Engineer: Which surface of the target, a bacterial universal stress protein, does this 84-residue minibinder cover?
Target sequence: MKVLVPVEGSKYSMESIKVASNYAKSSNAAIYLMTVTPYVADIDLELSAAERDLLLESMKKRGEEVLESAVNLLKSYGASFMKTVLATSTSPAEEIVNFAWNEKVDLIVIGSRGVGASTRFLLGSVASKVVRYSPCGVYVVKQPEWA
Starting binder: SEEQLKYVQILIEYLKKMKDKNPEFKLFYKVSKQIEEKMKKNGGEISEEDLLILNMMYDRFLYLLKEMGFNEVVEEIKKRVEEI

Modelled complex:
Amino acid sequence: MKVLVPVEGSKYSMESIKVASNYAKSSNAAIYLMTVTPYVADIDLELSAAERDLLLESMKKRGEEVLESAVNLLKSYGASFMKTVLATSTSPAEEIVNFAWNEKVDLIVIGSRGVGASTRFLLGSVASKVVRYSPCGVYVVKQPEWA
Amino acid sequence: SEEQLKYVQILIEYLKKMKDKNPEFKLFYKVSKQIEEKMKKNGGEISEEDLLILNMMYDRFLYLLKEMGFNEVVEEIKKRVEEI
Repeated sequence: MKVLVPVEGSKYSMESIKVASNYAKSSNAAIYLMTVTPYVADIDLELSAAERDLLLESMKKRGEEVLESAVNLLKSYGASFMKTVLATSTSPAEEIVNFAWNEKVDLIVIGSRGVGASTRFLLGSVASKVVRYSPCGVYVVKQPEWA
Repeated sequence: SEEQLKYVQILIEYLKKMKDKNPEFKLFYKVSKQIEEKMKKNGGEISEEDLLILNMMYDRFLYLLKEMGFNEVVEEIKKRVEEI
């Protein structure tokens, strides 16, 4: 069983790690941790080549920090991962869906809307598109309203 | 949306104050201003690509502010964005 876990560093995406750890321990699932960084060369911004390179470097550094945190958190739950993926794309949802197709992923575990401000808007639209277009089952992790 | 426009405007406010302290902040300020301008021309709408960039710049900005010892500023920013 292959489980794909897209992460962006919010507490919502990190709750996805807890859910994934249960699949790894109970079902021996192979866990794929993925983050998507923007493909800044294609964006409609007026930047010099040096500015685009710095922006790309900044985004990659952030993506690496997110994946490292996700790996450490998964390990703290007593689970291991199969692979980490630092992907570059203009569309996180398309990249997640395409990866699931190409790697024959059985389940995507993804956060819904974050309570944290920085992830609230992105995760909502990405999760909606992943649910719509996914080739496999999608587990949307949502914090209970009463918690 | 109006909430997303407030989000980028909060980021711009703090980046403007900090842009001379770090080359990444000066870049983030320039990028954020251009995204704000595109949003204003598009009825407040933001592309998925631009929103991804904003979110990652926001997180990187807070990370670097913490590294520089501006923890109170980080908590202030988080609080204002939460209140949107």

Analyst: Mainly a helix that includes the target's L54, L55, M59 and R62, the preceding loop with L45 and L47, and a patch around P38 and P92. The binder's second helix lies along the loop and helix, while its third spans the patch and the helix's charged stretch. All structures and effects on binding here are computed, not measured.

Engineer: The binder's E82, in helix 4, has no steady target contact. What happens to binding with E82→L?

Analyst: It is predicted to stay level. Leucine finds no lasting partner either, so the starting design remains the incumbent.

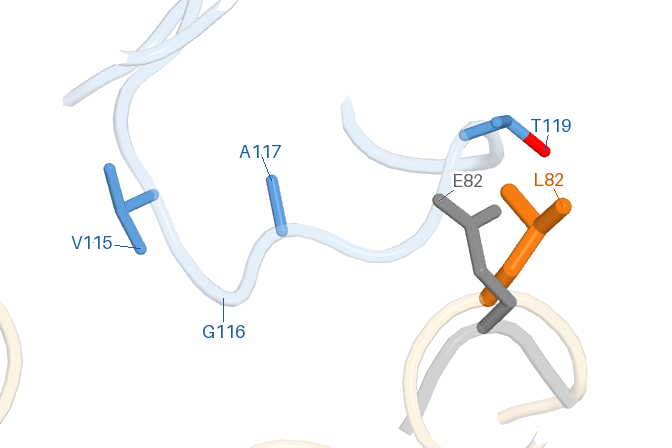
E82→L near the target's V115, G116, A117 and T119, with the old side chain gray, the new one orange and target residues blue. Each close-up shows one of several predicted models, with close polar atoms joined by dashes; a bond that most other predictions lack is treated as absent in the text.

Engineer: I35, in the binder's helix 2, only grazes the target's L45. Does I35→A strengthen or weaken the complex?

Analyst: Neither, in the prediction. Alanine loses that touch. Elsewhere the binder's I53 gains the target's V40, while its F28 leaves the target's M59. The isoleucine apparently contributes little.

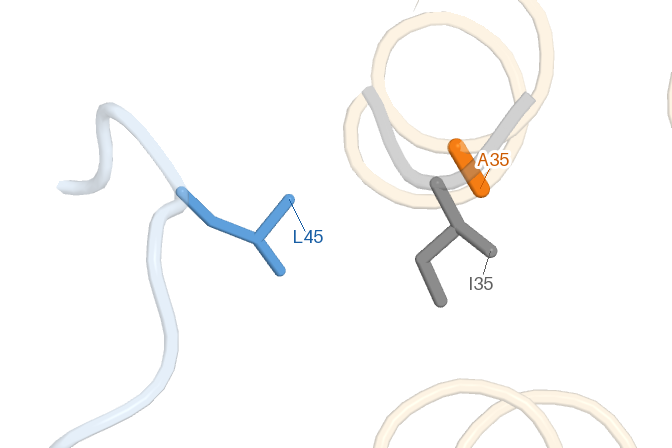
I35→A beside the target's L45.

Engineer: The binder's E24, also in helix 2, hydrogen-bonds to the target's S58. Is E24→R favourable?

Analyst: It is computed to be neutral. Arginine packs on the target's L54 and forms a salt bridge with its E57, while other contacts rearrange. One polar interaction may simply replace another, and the incumbent stays.

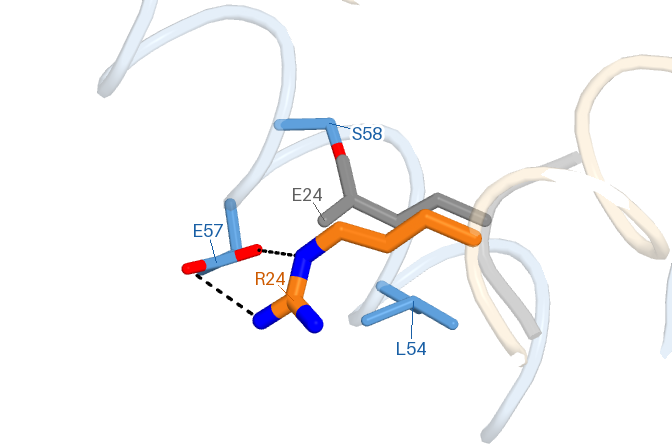
E24→R with the target's L54, E57 and S58.

Engineer: Back to the binder's E82, which has no partner. Briefly, E82→M and binding?

Analyst: No predicted effect. The flexible methionine reaches the target's V115, but that loop contact seems too peripheral to matter.

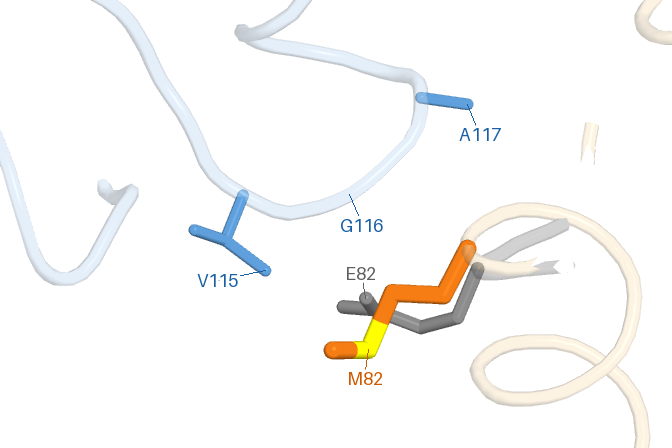
E82→M near the target's V115, G116 and A117.

Engineer: M57, in the binder's helix 3, packs against the target's L55. How does M57→R look?

Analyst: Poor: predicted binding deteriorates sharply. Arginine hardly reaches L55, and the binder shifts its pose. Its F28, M56 and D59 lose packing against the target's M59, T37 and R62, respectively. A bulky, charged group is probably hard to accommodate on this hydrophobic surface, where it would have to shed water. The incumbent keeps methionine.

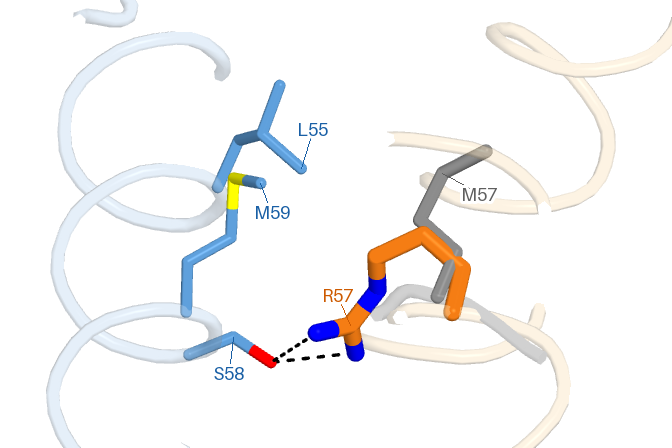
M57→R with the target's L55, S58 and M59.

Engineer: The binder's E48, in helix 3, hydrogen-bonds to the target's S91, packs on S91 and P92, and forms a salt bridge with K129. Evaluate the effect of E48→Q on affinity.

Analyst: None is discernible in the model. Glutamine gives up those contacts and hydrogen-bonds to the target's S125, while the binder's E49 picks up the target's I43. The salt bridge appears replaceable.

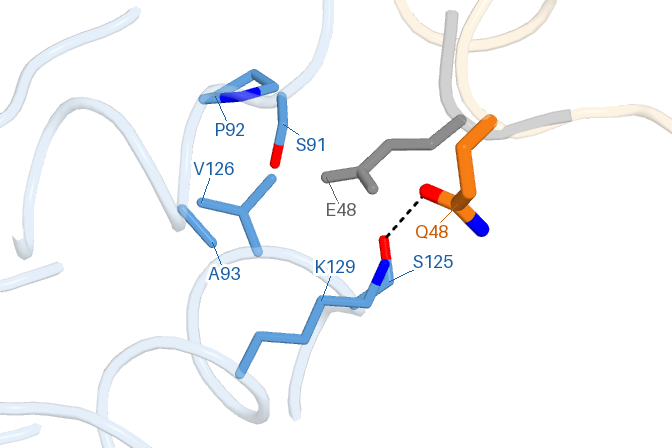
E48→Q among the target's S91, P92, S125 and K129.

Engineer: Y58, in the same binder helix, makes no lasting contact. What happens to binding with Y58→F?

Analyst: It probably stays level, going by the prediction. Phenylalanine is also unengaged, though the binder's R60 now packs on the target's S58. The tyrosine hydroxyl seems to add nothing here.

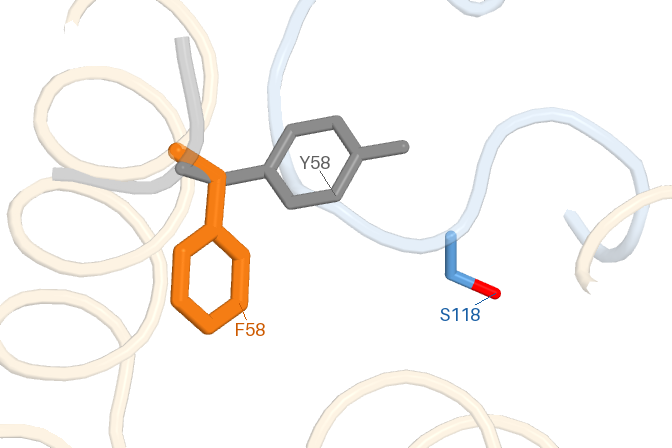
Y58→F near the target's S118.

Engineer: Return to the binder's E48, against the target's S91, P92 and K129. Does E48→D strengthen or weaken the complex?

Analyst: The model says neither. The shorter aspartate keeps the K129 salt bridge but loses S91 and P92. Together with glutamine, this suggests a position tolerant of different polar side chains. The incumbent retains glutamate.

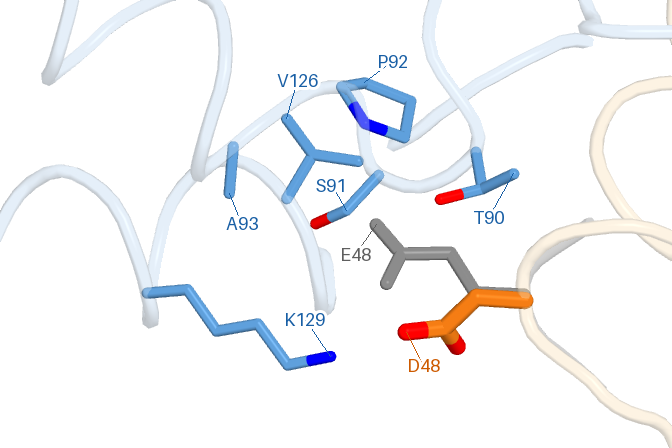
E48→D with the target's S91, P92 and K129.

Engineer: The binder's L51, in helix 3, has no steady partner on the target. Is L51→M a favourable change?

Analyst: Neutral, as modelled. Methionine packs on the target's F121 and L122, a sensible hydrophobic match, but the contacts don't explain why no benefit follows.

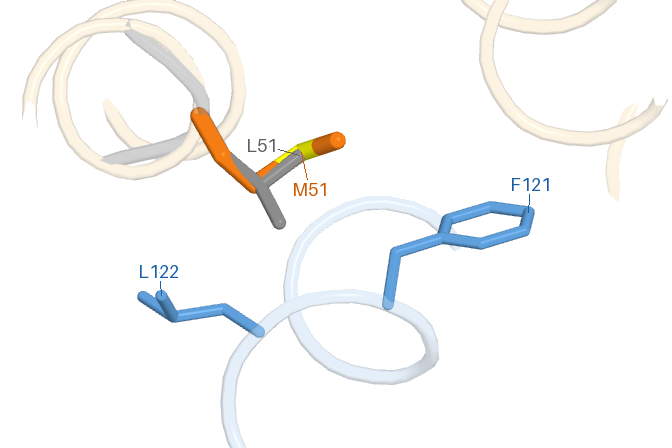
L51→M beside the target's F121 and L122.

Engineer: E3, in the binder's helix 1, makes no stable contact either. Briefly, E3→Y and binding?

Analyst: No effect is expected. Tyrosine lies against the target's G116, A117 and S118 and hydrogen-bonds to the backbone of G116 and A117. This glycine-rich stretch may be too flexible to reward the contact.

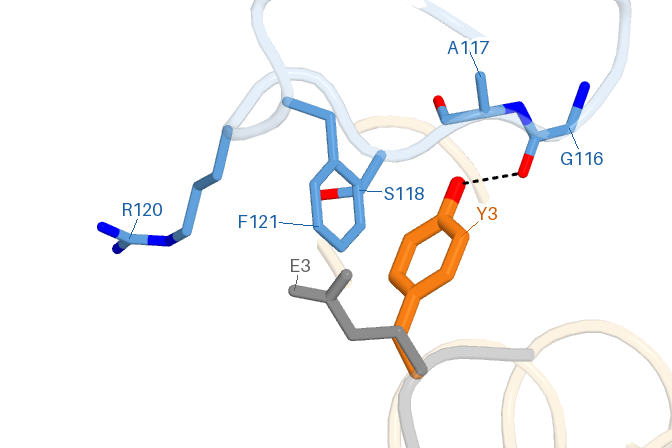
E3→Y with the target's G116, A117 and S118.

Engineer: The binder's V81, in helix 4, is not in steady contact with the target. How does V81→A look?

Analyst: Unremarkable, with predicted binding unchanged. Alanine has no partner, but helix 3 contacts shuffle. For instance, the binder's M57 trades the target's L55 for M59, and its L52 leaves the target's P38. Gains and losses may cancel.

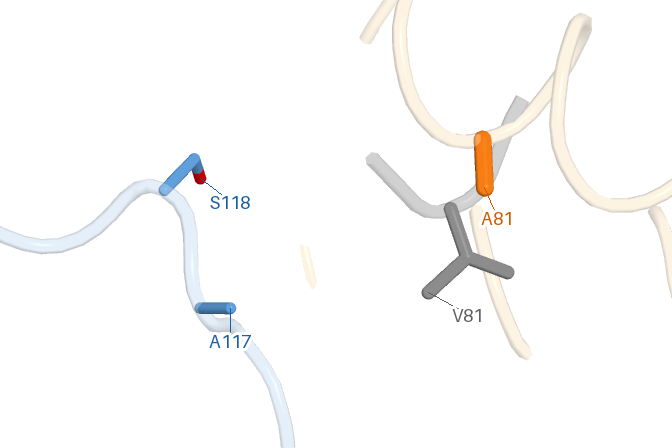
V81→A near the target's A117 and S118.

Engineer: Q4, in the binder's helix 1, has no consistent partner. Evaluate Q4→N for affinity.

Analyst: Computed affinity is about the same. Asparagine packs on the target's F121, and the binder's N55 meets the target's G116. Such light contacts probably bury little surface. The starting design is still the incumbent.

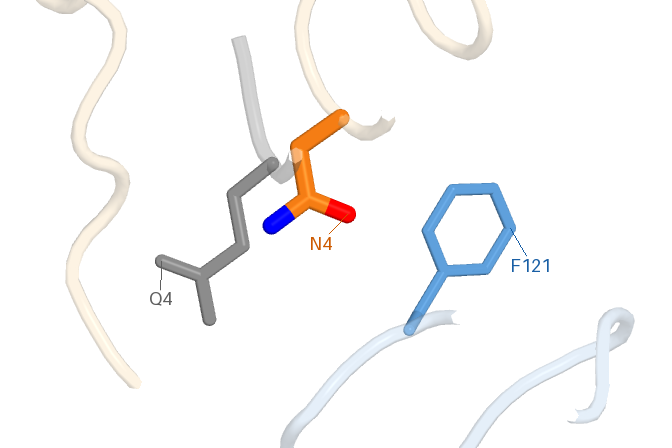
Q4→N beside the target's F121.

Engineer: The binder's D59, in helix 3, packs on the target's R62 and forms a salt bridge with it. What happens to binding with D59→S?

Analyst: Predicted binding improves, and this variant becomes the incumbent. Serine still packs on R62 and replaces the salt bridge with a hydrogen bond. A small neutral hydroxyl costs less to strip of water than a carboxylate, and it may also avoid repulsion from the target's nearby E8. Either could outweigh the lost charge pair.

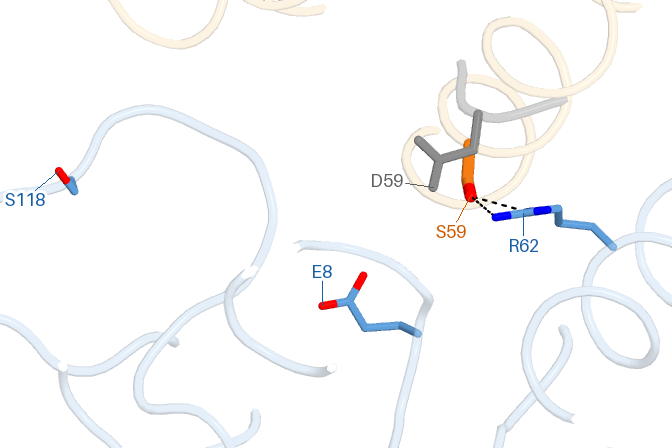
D59→S with the target's E8, R62 and S118.

Engineer: In that incumbent, the binder's E3 still lacks a steady contact. Does E3→S strengthen or weaken the complex?

Analyst: It is predicted to do neither. Serine finds no partner, and the binder's E24 loses some packing on the target's L54. With large and small replacements both neutral, position 3 seems to matter little. The incumbent keeps E3.

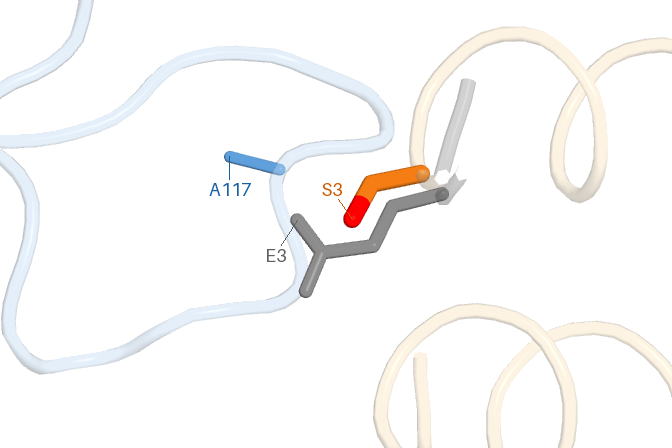
E3→S near the target's A117.

Engineer: The binder's L52, in helix 3, packs on the target's P38 and P92. Is L52→F favourable?

Analyst: Yes, the prediction favours it, so it joins S59 in the incumbent. Phenylalanine keeps both prolines and also reaches V36 and T37 on the target's strand. Aromatic rings pack well against proline, and the larger side chain probably fills this patch more completely. The gain comes even though the binder's E48 loses the target's S91 and its E24 loses the target's L54.

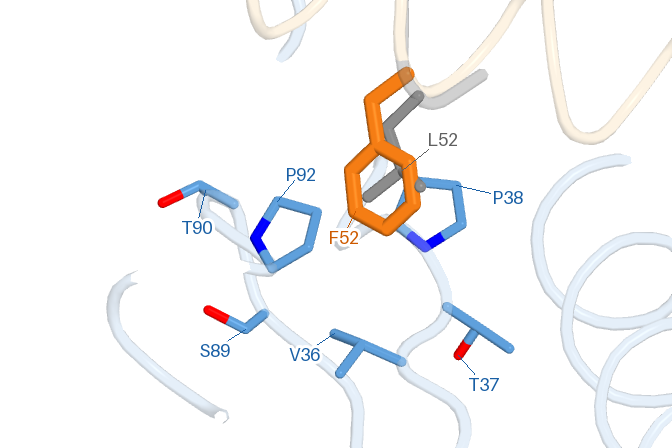
L52→F among the target's V36, T37, P38 and P92.

Engineer: N55, in the binder's helix 3, now packs on the target's V115. Briefly, N55→K and binding?

Analyst: No computed effect. Lysine packs on the same valine and gains no acidic partner, which may explain the tie. Asparagine stays.

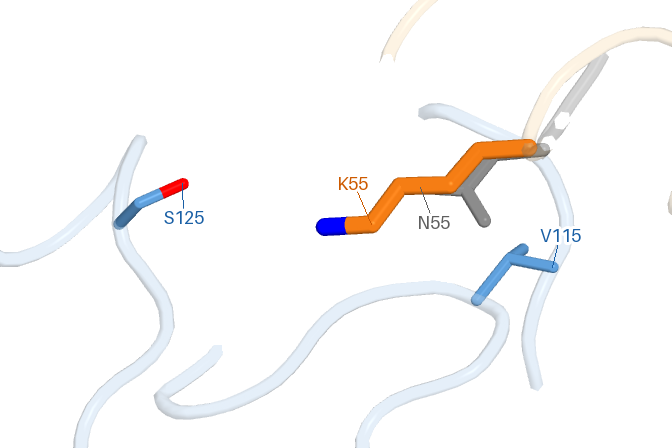
N55→K with the target's V115 and S125.

Engineer: The binder's M57 still rests on the target's L55. How does M57→Q look?

Analyst: Unremarkable: modelled binding is unchanged, and the incumbent stands. Glutamine only brushes the target's L55 and M59, so looser packing alone need not hurt. Being uncharged and close to methionine in size, it suggests that arginine's trouble is charge or bulk, although the two are tested in slightly different backgrounds.

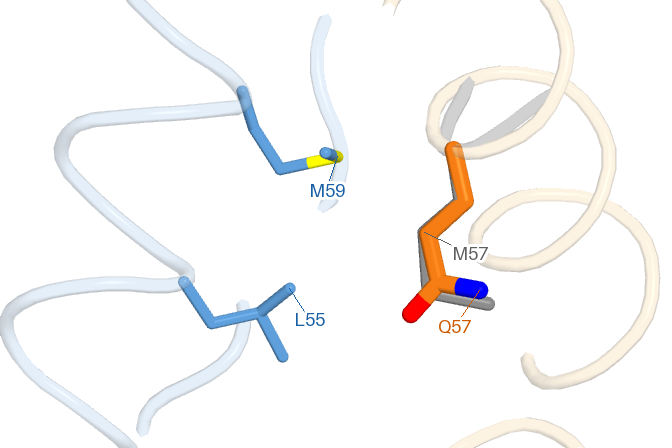
M57→Q beside the target's L55 and M59.

Engineer: Which design comes out best overall?

Analyst: The one carrying D59→S and L52→F. Its predicted binding is far better than the starting design's, and its interface is modelled with confidence.
Final binder: SEEQLKYVQILIEYLKKMKDKNPEFKLFYKVSKQIEEKMKKNGGEISEEDLFILNMMYSRFLYLLKEMGFNEVVEEIKKRVEEI

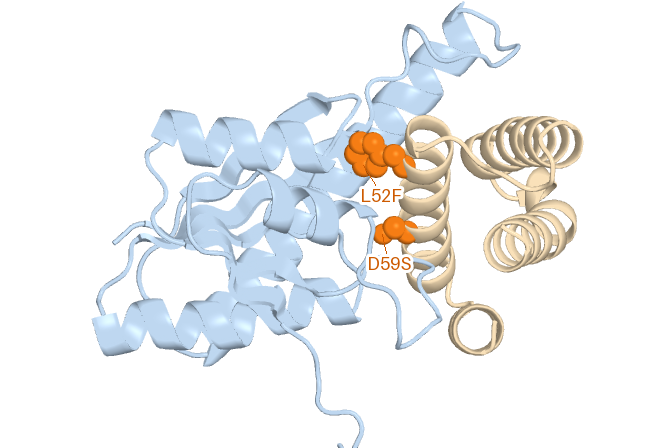
The final complex, with the target pale blue, the binder pale orange and the side chains changed by L52→F and D59→S as orange spheres.

Engineer: What does this target want from a binder?

Analyst: The predictions favour a hydrophobic centre with polar edges, with the gains coming from helix 3. At binder position 52 they favour an aromatic ring against the target's V36, T37, P38 and P92. At position 59 they favour a small, neutral hydrogen-bonding side chain facing the target's R62. At position 57, methionine or glutamine suits the surface by the target's L55.

The binder's L27, F28, V31, I53 and M56 supply further hydrophobic packing in the model. Its K30 and R60 pair with the target's E51 and E65, and its Q34 and K38 hydrogen-bond to the target's loop backbone. None of these is mutated, so their importance is inferred from contacts alone. Binder positions 24 and 48 accept the polar alternatives tried.

The predictions argue against arginine at binder position 57, and against assuming that a salt bridge always beats a neutral hydrogen bond. They also give no reward for the extra contacts made along the target's V115 to L122 stretch, so improving the fit within the existing interface looks more promising than extending it there.